# A Helical Minibinder for a PIN Domain Nuclease

The target was a PIN domain nuclease from Acidobacteriota, possibly one domain of a larger protein. Its binding site consisted mainly of helices and their adjoining loops.

Target sequence: MKALLDAHTFLWAIAGDDRLSRRAAEVFAGPSDLWLSVASIWEILIKVQIGKIPLPIPTGPYIVKKLVENRIETLAVSRDHVLKVETLPMHHNDPFDRILIAQSLEENIPVITSDRIFSRYSVELIW

Starting sequence of the 63-residue binder: SPAEARTRELFDEMEAAVEEIKKMPKAQRQARMEQMKEEYIRANPGYAQTVRRIHNVLKGKVQ

Binder helix 1 ran along the target from R22 to P31, while helix 3 lay across target F28 and A29 and reached the loops containing G16 and R71. All structures and binding outcomes described here were computed, and none was measured. Each variant carried one substitution in the template, meaning the best design up to that point.

## Helix 3 and the neighboring face of helix 1

Introduced into the starting template, V57T produced a predicted loss in binding. Valine, on helix 3, had rested against target L20, A25 and F28, whereas threonine only grazed target G16 and A25. The two side chains are similar in shape, so the likely cause was the exchange of a methyl group for a hydroxyl in a nonpolar patch.

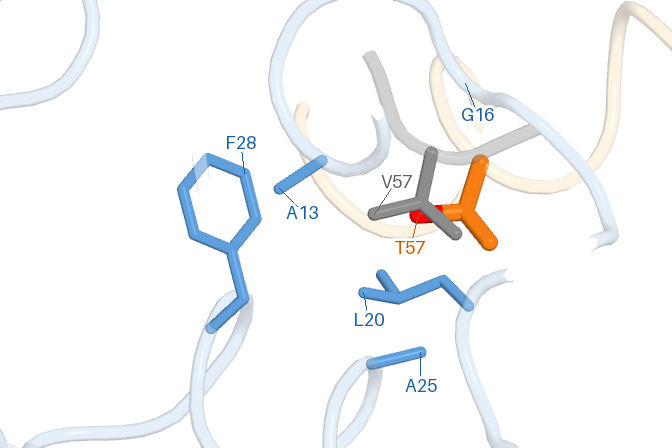
Binder V57T beside target L20, A25 and F28, with the old side chain in gray, the new one in orange and target residues in blue. Throughout, dashed lines are the polar contacts of just the one model drawn; only those that persist from model to model count as bonds in the text.

Q49M was predicted to make a better binder than the template. Glutamine had hydrogen-bonded to the backbone of target E69 and N70 and leaned on R71; methionine packed against all three. A close approach of like charges, binder R52 and target R71, also disappeared. These changes apparently outweighed the lost hydrogen bonds, and Q49M was carried forward.

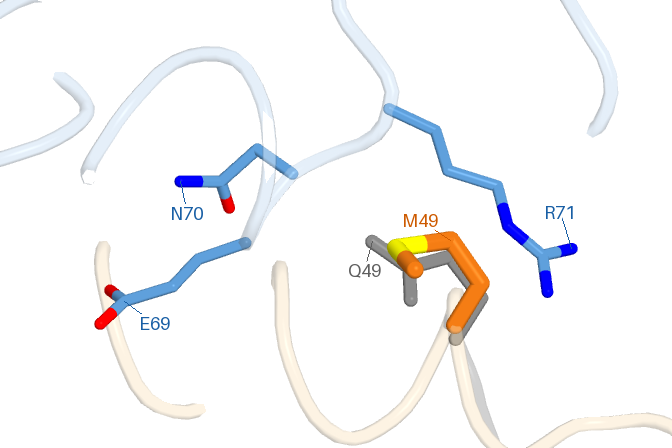
Binder Q49M beside target E69, N70 and R71.

The R8N variant, built from this new template, was computed to be a much weaker binder. Arginine had extended from helix 1 to lie against target E26, but asparagine scarcely reached E26 or R22. Shortening the side chain probably cost both packing and a favorable positive charge near the glutamate.

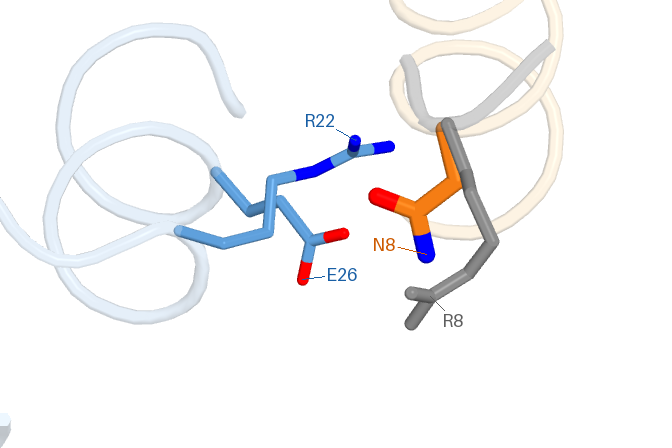
Binder R8N with target R22 and E26.

V57A produced a loss in modelled binding. Alanine gave up the packing against target L20 and F28 and only brushed G16 and A25. As with threonine, binder R53 also lost its contacts with target G30 and L34. The patch seemed to require enough bulk as well as nonpolar character.

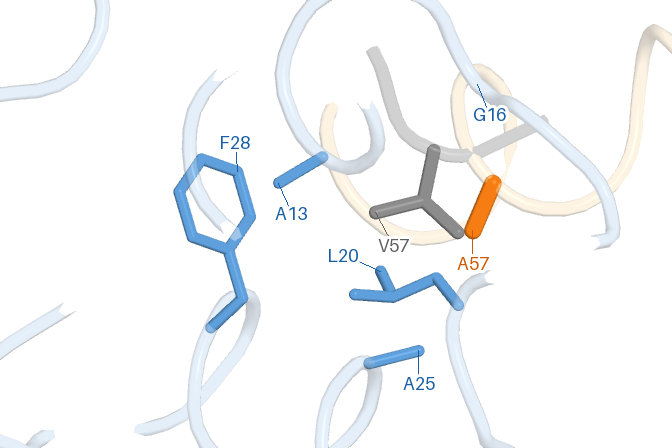
Binder V57A among target A13, G16, L20, A25 and F28.

T50L was predicted to leave the design a poorer binder. Threonine had formed a hydrogen bond to the backbone of target A29, which a leucine side chain cannot do, and leucine made only glancing contact with target A29 and G30. New hydrogen bonds elsewhere apparently did not offset this loss and the reduced packing by binder T7 and M49.

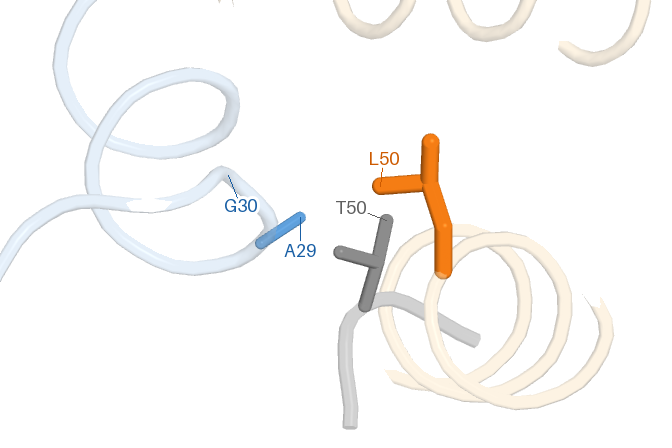
Binder T50L next to target A29 and G30.

The R8W variant was modelled as far weaker than the template. Tryptophan still lay against target E26, but it carried no positive charge. Binder T50 and I54 both lost their hold on target A29, although binder F11 gained contact there, suggesting that the bulky ring disturbed the seating of the helices.

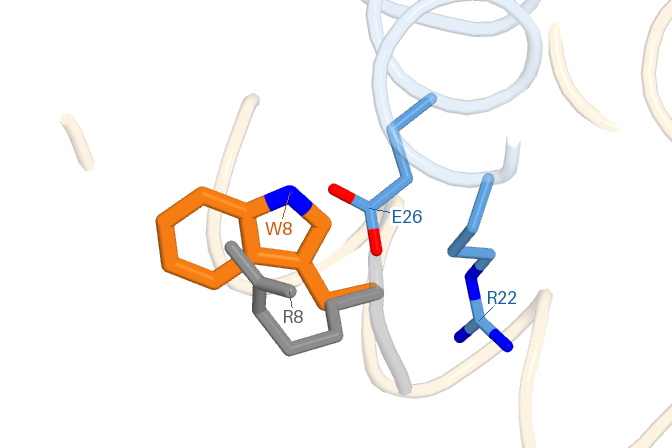
Binder R8W with target R22 and E26.

F11L produced a predicted gain in binding and joined Q49M in the template. Phenylalanine, on helix 1, had packed against target R22, A25 and E26, and leucine retained only R22 and E26. The smaller side chain may have fitted more comfortably, but the contacts alone did not explain the gain.

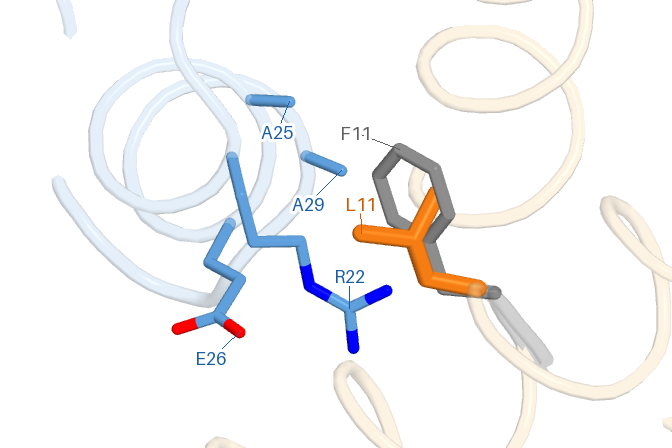
Binder F11L facing target R22, A25, E26 and A29.

## The target loops and the helix between them

Against the updated template, T50Y was predicted to give a much poorer binder. Tyrosine lay against target G30 and P31, but the hydrogen bond to the A29 backbone was lost, as was the packing of binder T7 on that residue. Leucine had incurred the same two losses, so this position appeared to suit a small hydrogen-bonding side chain.

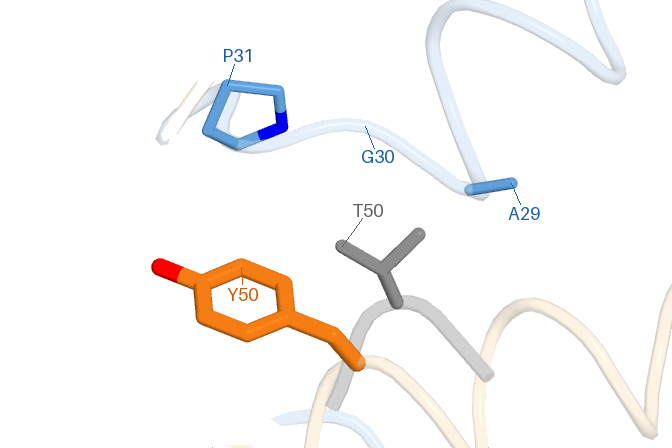
Binder T50Y beside target A29, G30 and P31.

The K59F variant was computed to be neither stronger nor weaker, and was not retained. Lysine had bonded to the backbone of target I14 and touched A15, but sat near the like charge of target K66. Phenylalanine merely skimmed target G16. Relief of that repulsion, with new hydrogen bonds from binder N56 and G60, may have balanced the lost contacts.

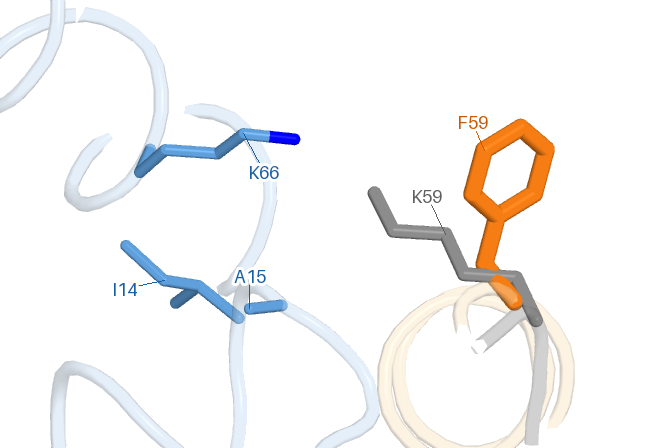
Binder K59F near target I14, A15 and K66.

R8K produced no net change in predicted binding, so arginine stayed. Lysine preserved the packing against target E26, and its backbone added a hydrogen bond to target R22. Taken with the asparagine and tryptophan variants, this suggested that a long, flexible, positive side chain mattered more than arginine itself.

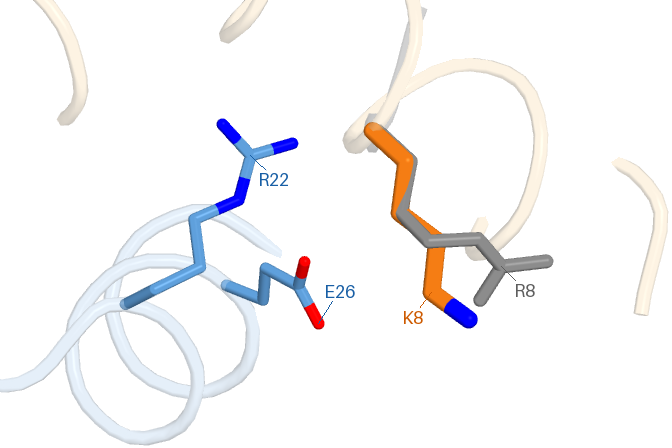
Binder R8K with target R22 and E26.

A3F was predicted to make a poorer binder. Alanine, near the start of helix 1, had touched target P31. Phenylalanine reached both G30 and P31 on the target, and binder T50 gained packing against target A29. These added contacts did not account for the loss, although a large ring may have been awkward to accommodate beside the loop.

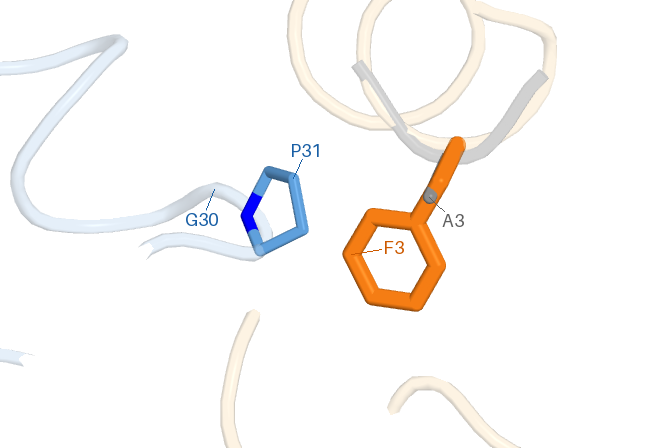
Binder A3F next to target G30 and P31.

The V57L variant was modelled as binding about as well as the template, which kept valine. In this template valine contacted target A13, L20 and F28; leucine contacted A13, A25 and F28. Unlike threonine or alanine, leucine presumably supplied enough hydrocarbon surface to cover the patch.

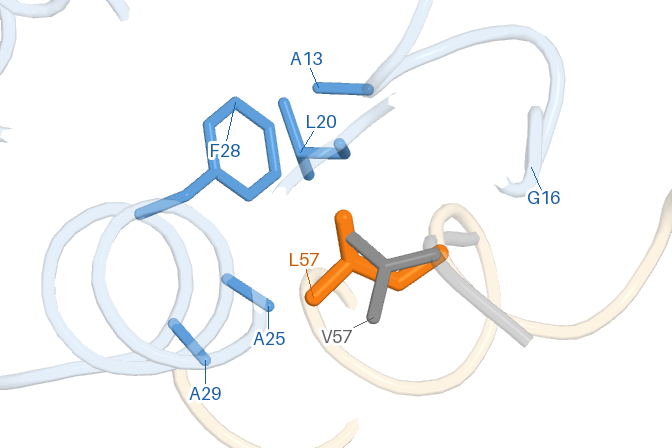
Binder V57L among target A13, L20, A25 and F28.

I54Q produced a large predicted loss in binding. Glutamine still touched target A29, as isoleucine had, but binder A3 and E4 lost contact with target P31, and binder T7 with target A29. A polar group on helix 3 thus seemed to unsettle helix 1, suggesting that the hydrophobic isoleucine helped position both helices.

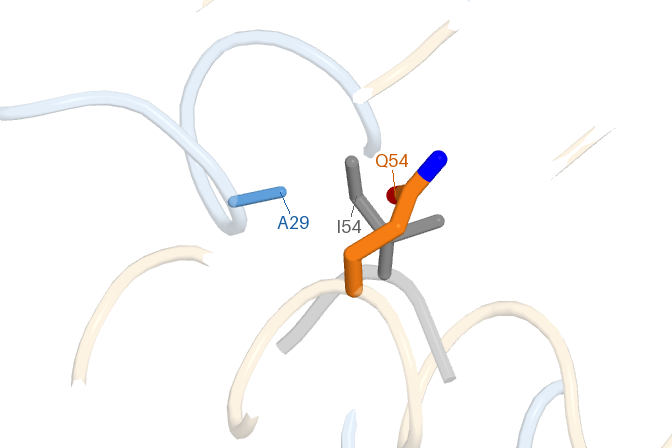
Binder I54Q facing target A29.

E4V was predicted to leave binding essentially unchanged and was not adopted. Glutamate and valine both rested against target P31, so this contact did not appear to need a charge. Binder R8 gained a salt bridge to target E26, without a clear net benefit.

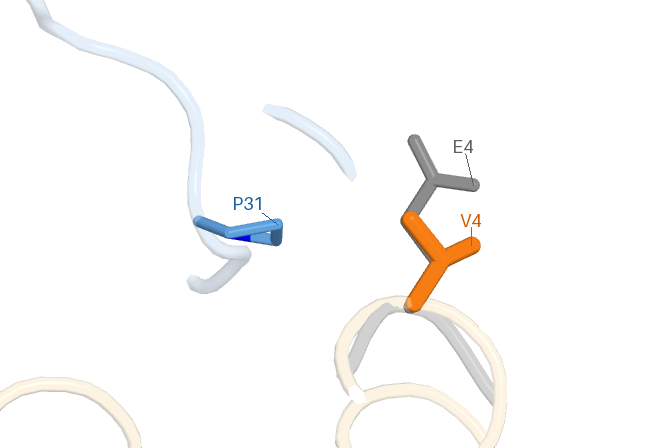
Binder E4V beside target P31.

## Along helix 1 and the end of helix 3

The L11V variant was computed to be weaker than the template. Leucine had spanned target R22 and E26, whereas valine reached only R22. Its shorter side chain was a plausible cause, and branching at the beta carbon also makes valine less suited to a helix.

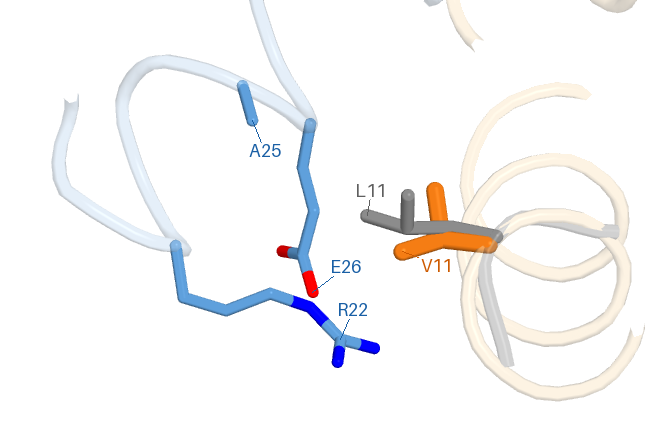
Binder L11V facing target R22, A25 and E26.

N56S produced a gain in predicted binding and was incorporated into the template. Asparagine had hydrogen-bonded to target N70, while serine bonded to the backbone of target A13. Both kept the main-chain hydrogen bond with target G16. The short side chain may have helped by anchoring helix 3 close to that existing bond.

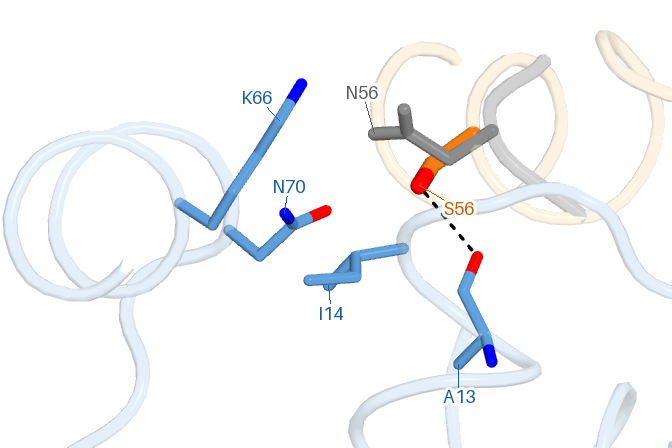
Binder N56S near target A13, I14, K66 and N70.

Against this template, T7S was predicted to give a poorer binder. Threonine had packed against target A29 and G30, but serine made only faint contact with these residues and P31. Because serine retains the hydroxyl, the missing methyl group was the likely explanation.

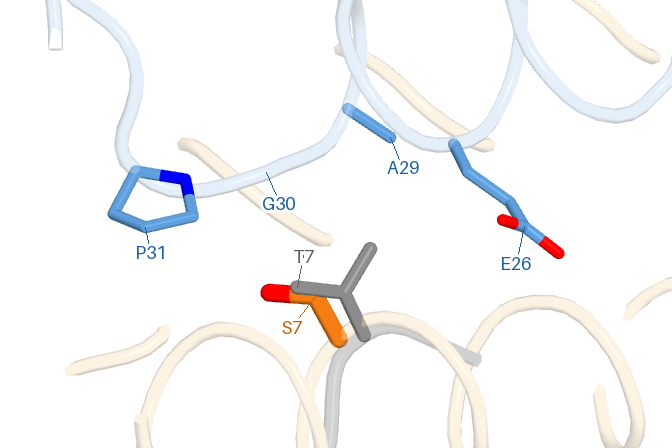
Binder T7S beside target A29, G30 and P31.

The E15P variant was modelled as much the weaker binder. Glutamate had formed a salt bridge with target R22, and proline made no consistent contact with the target. Binder V57 and K59 also lost packing against target A13 and A15, respectively. Proline tends to disrupt helices, so the effect of the lost charge could not be separated from possible backbone distortion.

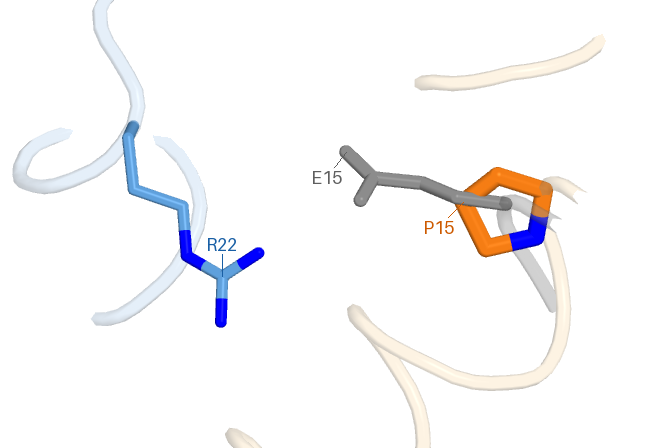
Binder E15P with target R22.

## The whole interface

The best design combined Q49M, F11L and N56S. It was predicted to bind far better than the starting design, and its interface was modelled with confidence.

Final sequence: SPAEARTRELLDEMEAAVEEIKKMPKAQRQARMEQMKEEYIRANPGYAMTVRRIHSVLKGKVQ

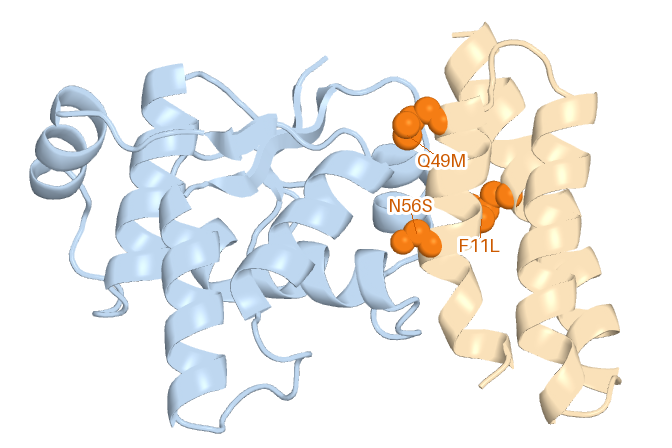
The final complex, with the target in pale blue, the binder in pale orange and the side chains introduced by F11L, Q49M and N56S as orange spheres.

On binder helix 3, the predictions favored aliphatic side chains over target F28 and A29: isoleucine at position 54 and valine or leucine at 57. Methionine was preferred to glutamine at 49, against target N70 and R71. At binder positions 50 and 56, small hydroxyl-bearing residues that bonded to the target backbone did best. Binder R53 also bonded extensively to that backbone, although it was never varied.

On binder helix 1, the predictions favored alanine at 3, threonine at 7, a long positive side chain at 8 beside target E26, and leucine at 11. Binder D12 and E15 formed salt bridges with target R22, as binder K61 on helix 3 did with target D18, though the value of these charges was not isolated. Binder positions 4 and 59 each tolerated the one substitution tried.

The changes to avoid in the binder, by these predictions, were bulky residues at 3 and 50, polar residues at 54 and 57, neutral replacements at 8, proline at 15, and side chains smaller than the preferred ones at 7, 11 and 57.